The target is an ArsR-type helix-turn-helix domain protein from Pseudomonadota. The site is mostly helical, with a hydrophobic patch of leucine, isoleucine and cysteine side chains bordered by polar and charged residues.

Target sequence: MDEIFSKCDEATKFLKSFSNQNRLIILCCILDQKRNVTEITQLTGLPQASVSNQLALLRENKLIDCEKRHRERLYYIADPRVLEIMQLLHKFFCQ

Starting antibody Fv: VH: QVQLVQSGAEVKKPGASVKVSCKAFGYDFAWNVVHWVRQAPGQGLEWVGWIFPFFGHTNYAQKFQGRVTMTRDTSISTAYMELSRLRSDDTAVYYCARRKLSELYLDIWGQGTMVTVSS VL: DIQMTQSPSSVSASVGDRVTIACRASESISSYLNWYQQRPGKAPQLLIYAASTLQSGVPSRFSGSGSGTDFTLTINSLQPEDFATYYCQQALALPLTFGGGTKLEIK

Structure prediction before any mutation:
Amino acid sequence: MDEIFSKCDEATKFLKSFSNQNRLIILCCILDQKRNVTEITQLTGLPQASVSNQLALLRENKLIDCEKRHRERLYYIADPRVLEIMQLLHKFFCQ
Amino acid sequence: QVQLVQSGAEVKKPGASVKVSCKAFGYDFAWNVVHWVRQAPGQGLEWVGWIFPFFGHTNYAQKFQGRVTMTRDTSISTAYMELSRLRSDDTAVYYCARRKLSELYLDIWGQGTMVTVSS
Amino acid sequence: DIQMTQSPSSVSASVGDRVTIACRASESISSYLNWYQQRPGKAPQLLIYAASTLQSGVPSRFSGSGSGTDFTLTINSLQPEDFATYYCQQALALPLTFGGGTKLEIK
């Protein structure tokens, strides 16, 4: 029972990261390559402050990470399960 | 073969609406952005807006806000642009163009749809 | 909005010539600049992205350079198929904006 509750809690935290439209579109923009905030802002059409806030949330939950290149941070998918979830969402809603 | 195929030419009177379609072939329509760009006769290129078919999100140039609506039907891989309250200066060729979601350029263009607005 | 200015508006040249086309942005756009070619009666086609990267299938006689506000498209040894109109486009911010175009005509 304790192991089941722990795994459900972990799964719930993971799924909550996908329950926001802005976070989903941001994840879509960096699935195949690293991007800085300026690029993600242009790609999504979202306000930069909103992009920065959502990136912080995604990084806090370890779904993405960033690396420093010169004067900018490049964001990328850190959890390979993100790719699988996005593929399932595509299968369910875009066929 | 990757391509975008647009609906045929339209002739409209001022005040009417037009709806142009853009059907995608050979790529994952839902996962790629569709931009709309127009070109008045003898003039340059003007961005109208884009739609991301996966979510249906749009972004319109301010000039067209309130007159343009972009939609899609992912089941038939088709994007649409509707422009209302037409006036003579809306006469143009309207192009759809693909942007891969993670890229910052328009790599595949439709053949264009001529829309003529005249009394 | 970011204004894009191209010069010259037209140029006459012969096969084999070298041509340069200038594009200037009203504010710095780093290297977020694309070039498109449009042959008469056809849709635009991507030539160059990120200021200097050639799209797959584009002949090496095309090159792009610049960053910030000033950019150049160069065509070395013009071919008959290169007579077209060329557009620059900034990709830094929405709305996307294009230069006014440069028409390259046969002399």

Nothing here was measured: both the structures and the outcomes are computational predictions. HC and LC mark the binder's heavy and light chains, each numbered sequentially. Every variant is built on, and compared with, the best design so far, which I call the incumbent.

## Variant 1: HC 55 and 99

The HC changes are F to D at position 55 in CDR-H2 and R to K at position 99 in CDR-H3. HC F55 rests against target Q21, L24 and I25, while HC R99 lies against target L43 and hydrogen bonds to its backbone.

The variant ranks worse, and the model cannot place it confidently. A charge beside hydrophobic residues is probably costly, and lysine may lack arginine's reach, but the effects cannot be separated.

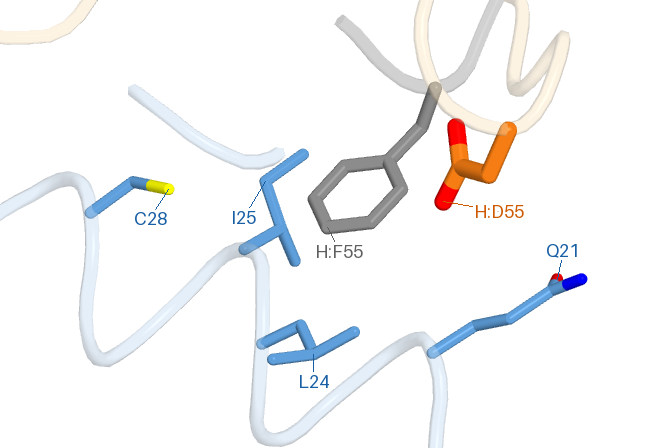
HC F to D at position 55, with the old side chain gray, the new one orange, and target Q21, L24, I25 and C28 blue. Dashes in these pictures mark polar contacts in a single prediction; the text goes by what most predictions agree on, which may be fewer bonds.

## Variant 2: LC 32

In CDR-L1, the change is Y to T at position 32. LC Y32 hydrogen bonds to target N36 and leans on E39.

This is expected to hurt. No reliable complex emerges, but threonine is plausibly too short to put its hydroxyl where tyrosine does, and it has no ring to cover target E39.

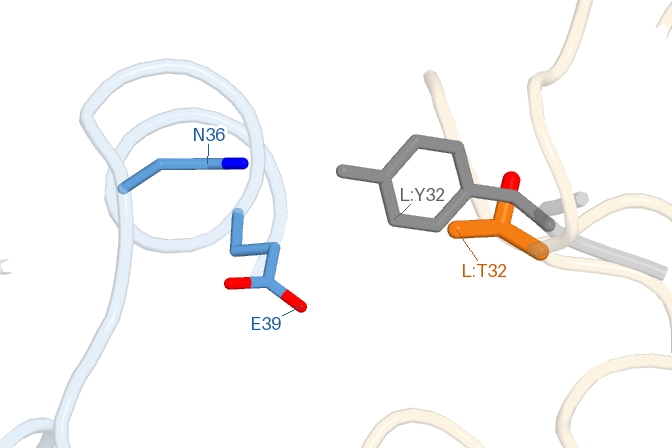
LC Y to T at position 32, with target N36 and E39.

## Variant 3: HC 55

Here the HC gets F to Y at position 55, adding a hydroxyl to the ring that touches target Q21, L24 and I25.

By the model, binding becomes less likely. The new geometry is uncertain, though the result suggests that this patch has little tolerance for a polar tip or extra length.

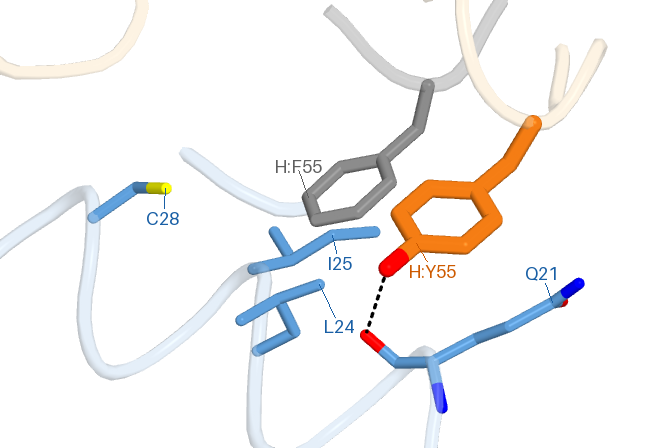
HC F to Y at position 55, with target Q21, L24, I25 and C28.

## Variant 4: HC 55 and 57

CDR-H2 takes F to N at position 55 and H to L at position 57. HC F55 covers target Q21, L24 and I25, and HC H57 touches and hydrogen bonds to that same Q21.

The pair ranks worse and gives no dependable binding mode. Either change could be responsible: asparagine offers little hydrophobic surface, and a leucine side chain cannot hydrogen bond.

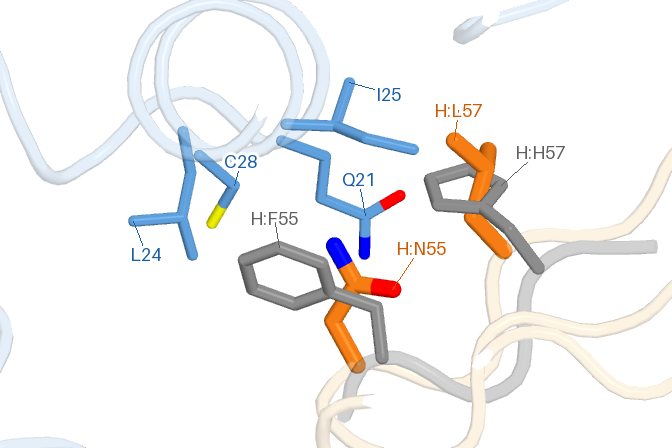
HC F to N at position 55 and H to L at position 57, with target Q21, L24, I25 and C28.

## Variant 5: HC 59 and LC 96

This combines N to H at position 59 of the HC with L to Y at position 96 of the LC, in CDR-L3. The original residues only graze target G45 and Q42, respectively.

Together they are expected to hurt. With no trustworthy placement to inspect, crowding by the larger rings is only a guess.

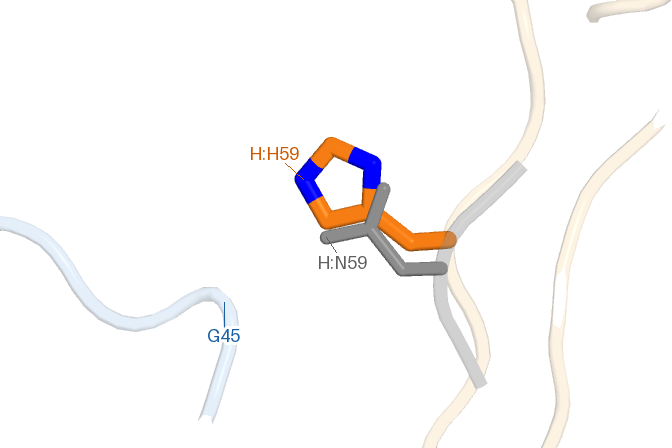
HC N to H at position 59, with target G45.

## Variant 6: HC 54 and 103

The HC changes are F to M at position 54 and E to V at position 103. HC F54 sits against target L89 and C94, while HC E103 hydrogen bonds to target Q33 and forms a salt bridge with R35.

The model finds this variant less likely to bind and leaves its orientation unresolved. Valine cannot pair with arginine, and flexible methionine may fit less well than a ring, so both could contribute.

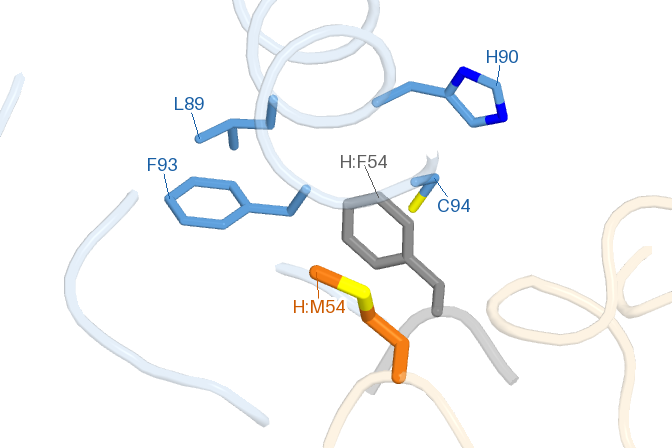
HC F to M at position 54, with target L89, H90, F93 and C94.

## Variant 7: HC 99 and LC 32

R to Y at position 99 of the HC comes with Y to S at position 32 of the LC. The arginine hydrogen bonds to the backbone of target L43, and the original tyrosine engages target N36 and E39.

The result ranks worse, with no convincing docked structure. Serine likely shares threonine's lack of reach, and a rigid ring may be a poor substitute for arginine's flexible hydrogen bond donor.

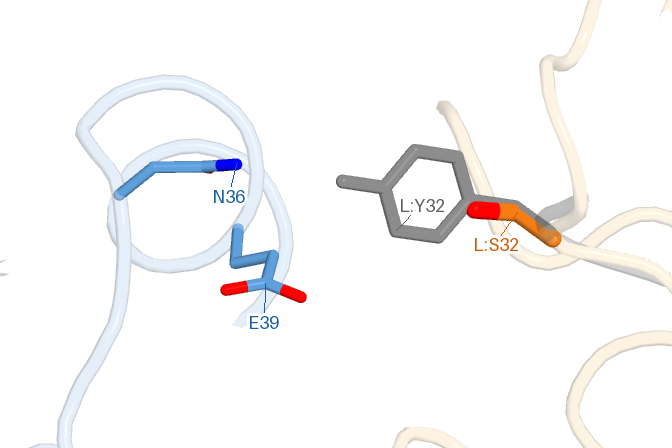
LC Y to S at position 32, overlaid on the earlier design's pose, with target N36 and E39.

## Variant 8: HC 28 and 99

The HC takes D to N at position 28 in CDR-H1 and R to M at position 99. HC D28 touches and hydrogen bonds to target H90, and HC R99 holds the backbone of target L43.

These changes are expected to hurt, and the new contacts cannot be read reliably. Methionine cannot donate the backbone hydrogen bond, while neutral asparagine may be a poorer partner for histidine.

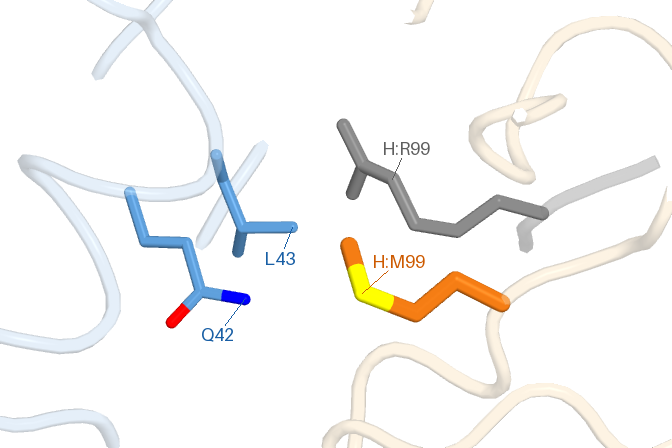
HC R to M at position 99, with target Q42 and L43.

## Variant 9: HC 57 and LC 96

This pairs H to Y at position 57 of the HC with L to T at position 96 of the LC. The histidine hydrogen bonds to target Q21, and the leucine just brushes target Q42.

It ranks worse than the incumbent, still the starting design, and the model settles on no clear arrangement. Tyrosine's bulk or the loss of leucine's hydrophobic support could be the cause.

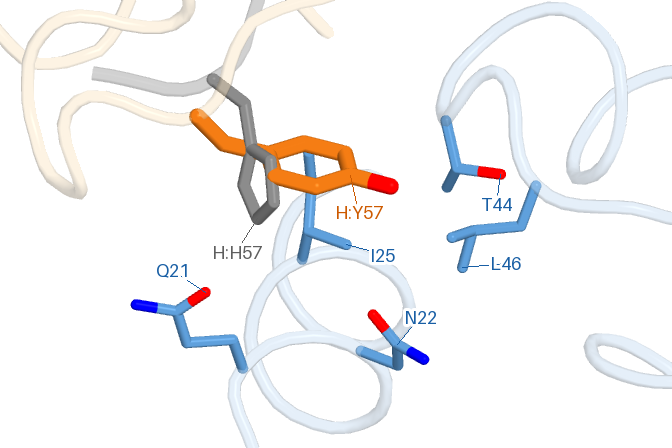
HC H to Y at position 57, with target Q21, N22, I25, T44 and L46.

## Variant 10: HC 106

In CDR-H3, the change is L to I at position 106. HC L106 makes no consistent contact with the target.

This ranks far better and becomes the incumbent. The isoleucine has no consistent target contact either, although HC H57 now touches target I25. That hardly explains so large a gain. Isoleucine branches closer to the backbone, so it may favor a CDR-H3 shape that suits the site.

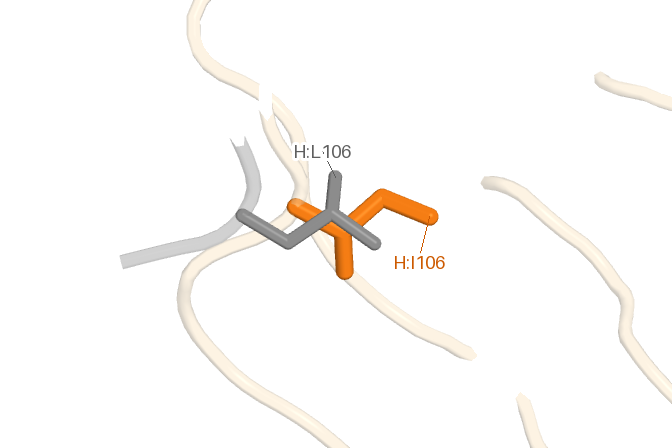
HC L to I at position 106, with no target residue near enough to draw.

## Variant 11: HC 31

CDR-H1 gets W to F at position 31. In the incumbent, HC W31 lies against target C28, H90 and C94.

The ranking is essentially unchanged, so tryptophan stays. Phenylalanine keeps the same partners, suggesting that a smaller aromatic ring suffices. Hydrogen bonds appear from HC N59 to the backbone of target G45 and from the HC S102 backbone to target Q33, without evident benefit.

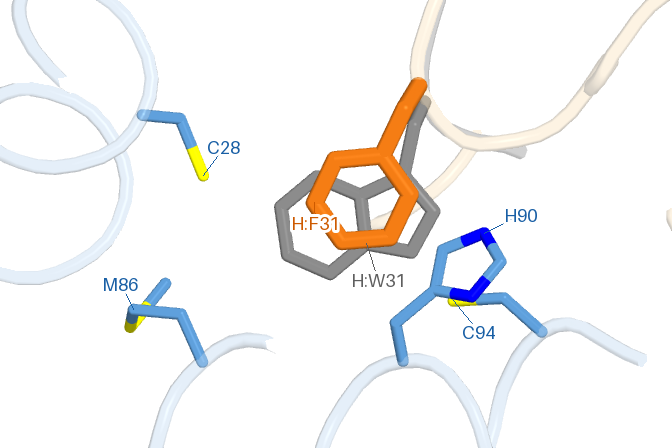
HC W to F at position 31, with target C28, M86, H90 and C94.

## Variant 12: HC 34

The change is V to A at position 34 of the HC, a CDR-H1 residue without lasting target contact.

It is expected neither to help nor to hurt, and the incumbent stands. Alanine also stays off the target, while HC N59 again gains a hydrogen bond to the backbone of target G45. Valine's extra bulk seems dispensable.

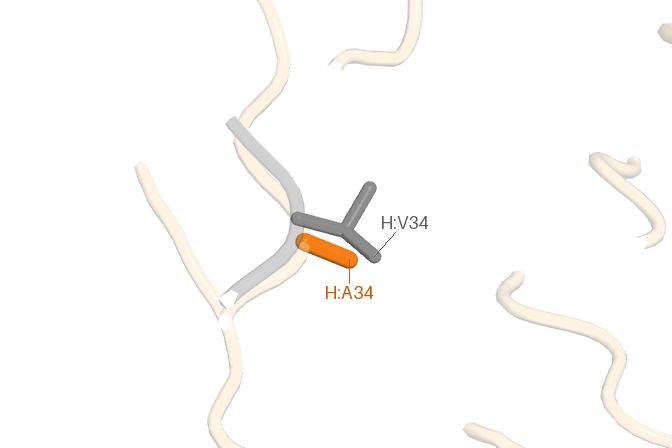
HC V to A at position 34, with no target residue close enough to show.

## Variant 13: HC 34 and 55

Now V to A at position 34 accompanies F to L at position 55, both on the HC. The valine has no steady target partner, whereas the phenylalanine meets target Q21, L24 and I25.

By the model, this variant is more likely to bind, and both changes carry forward. HC L55 touches target L24 and I25, and its backbone hydrogen bonds to Q21. HC F52 gains target C28, HC F54 trades target F93 for L89, HC W31 loses target C94, and HC N59 bonds to the backbone of target G45.

Since the alanine alone is neutral, leucine probably contributes, perhaps in concert with it. It keeps the position hydrophobic and may let the loop settle differently.

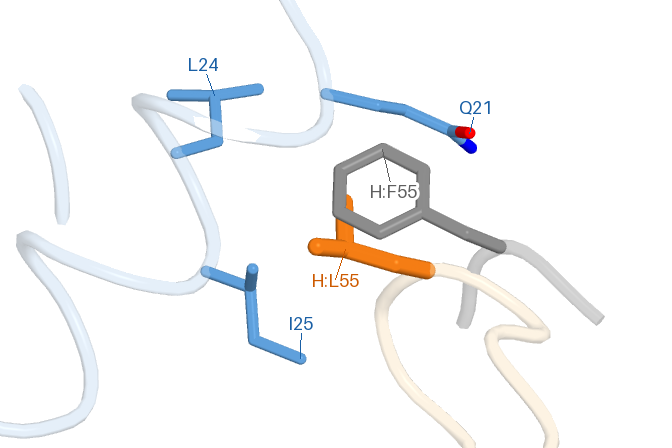
HC F to L at position 55, with target Q21, L24 and I25.

## Variant 14: HC 50 and LC 96

The changes are W to L at position 50 of the HC and L to F at position 96 of the LC. HC W50, in CDR-H2, presses on target I25 and T44, while LC L96 scarcely reaches target Q42.

The variant ranks far worse and cannot be positioned with confidence. Removing the broad indole may leave a gap, and phenylalanine may crowd its neighbors, but neither change is tested alone.

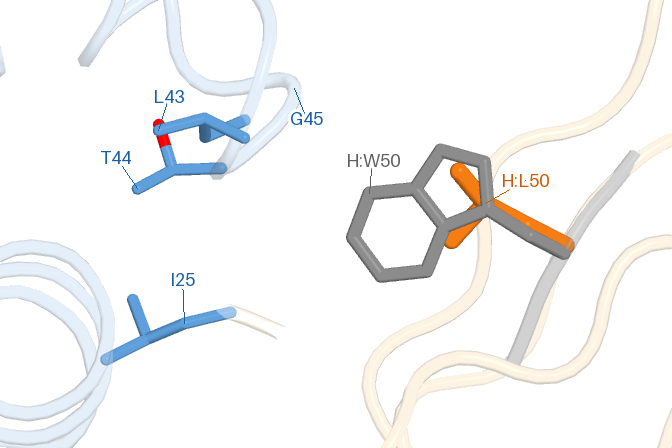
HC W to L at position 50, overlaid on the earlier design's pose, with target I25, L43, T44 and G45.

## Variant 15: HC 103

CDR-H3 takes E to H at position 103. HC E103 provides the hydrogen bond to target Q33 and the salt bridge to R35.

The swap is expected to hurt. Histidine only skims target Q33, R35 and L43, which suggests that the negatively charged carboxylate is what suits this spot.

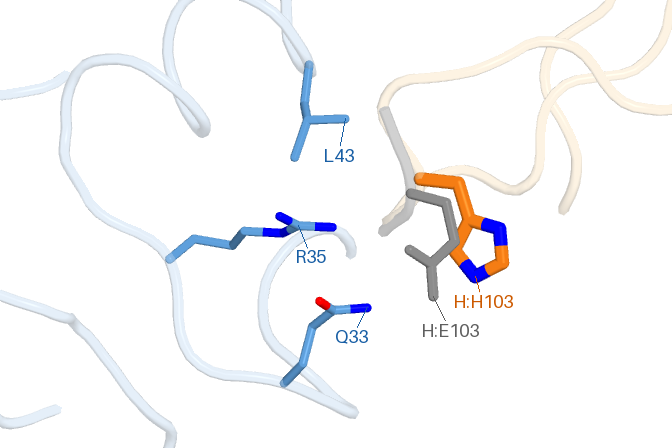
HC E to H at position 103, with target Q33, R35 and L43.

## Variant 16: HC 55 and 56

CDR-H2 gets L to F at position 55 and G to D at position 56. HC L55 touches target L24 and I25 and bonds through its backbone to Q21, while HC G56 has no regular target contact.

The pair ranks better and becomes the incumbent. HC F55 spans target Q21, L24, I25 and C28, without the backbone bond, and HC D56 finds no steady partner. HC W31 regains target C94, HC F54 moves from target L89 back to F93, LC L92 reaches target T38, and HC L101 loses target C29.

Replacing glycine may restrain the loop in a way that suits the ring. Neither change is isolated, however, so this does not show that phenylalanine generally beats leucine.

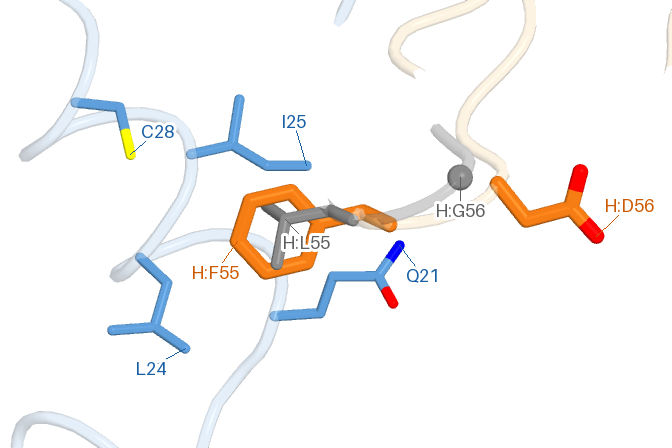
HC L to F at position 55 and G to D at position 56, with target Q21, L24, I25 and C28.

## The resulting design

Variant 16 is the overall best. It ranks far better than the start, with a moderately confident predicted interface. Its net changes are all on the HC: V to A at position 34, G to D at position 56 and L to I at position 106. None of these residues steadily touches the target.

Final sequence: VH: QVQLVQSGAEVKKPGASVKVSCKAFGYDFAWNVAHWVRQAPGQGLEWVGWIFPFFDHTNYAQKFQGRVTMTRDTSISTAYMELSRLRSDDTAVYYCARRKLSELYIDIWGQGTMVTVSS VL: DIQMTQSPSSVSASVGDRVTIACRASESISSYLNWYQQRPGKAPQLLIYAASTLQSGVPSRFSGSGSGTDFTLTINSLQPEDFATYYCQQALALPLTFGGGTKLEIK

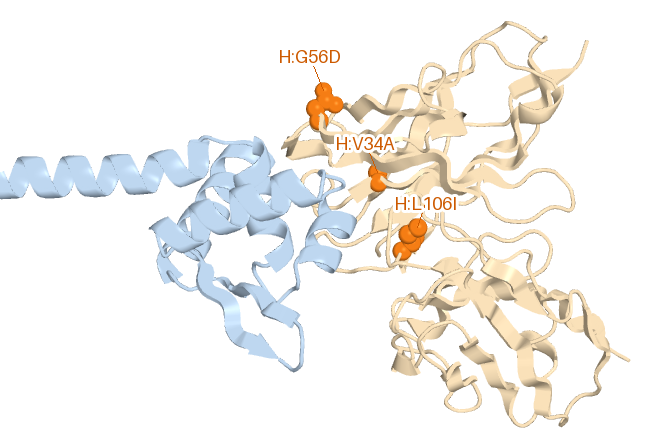
The final complex, with the target pale blue, the binder pale orange, and side chains that differ from the start as orange spheres.

The predictions favor hydrophobic cover over the target's helices: phenylalanine or leucine at HC 55 for target L24 and I25, and tryptophan or phenylalanine at HC 31 for target C28, H90 and C94. HC W50, F52, F54 and L104 complete that cover, though their individual importance is untested.

Around it, the clearest polar preferences are glutamate at HC 103 for target Q33 and R35, and tyrosine at LC 32 for target N36 and E39. The hydrogen bonds of HC D28, H57 and R99 also look worth keeping, on the weaker evidence of paired changes.

By the model, avoid polar side chains at HC 55, short ones at LC 32, and loss of the charge at HC 103. The predictions instead favor preserving the contact chemistry and adjusting the loop residues behind it, most clearly with isoleucine at HC 106.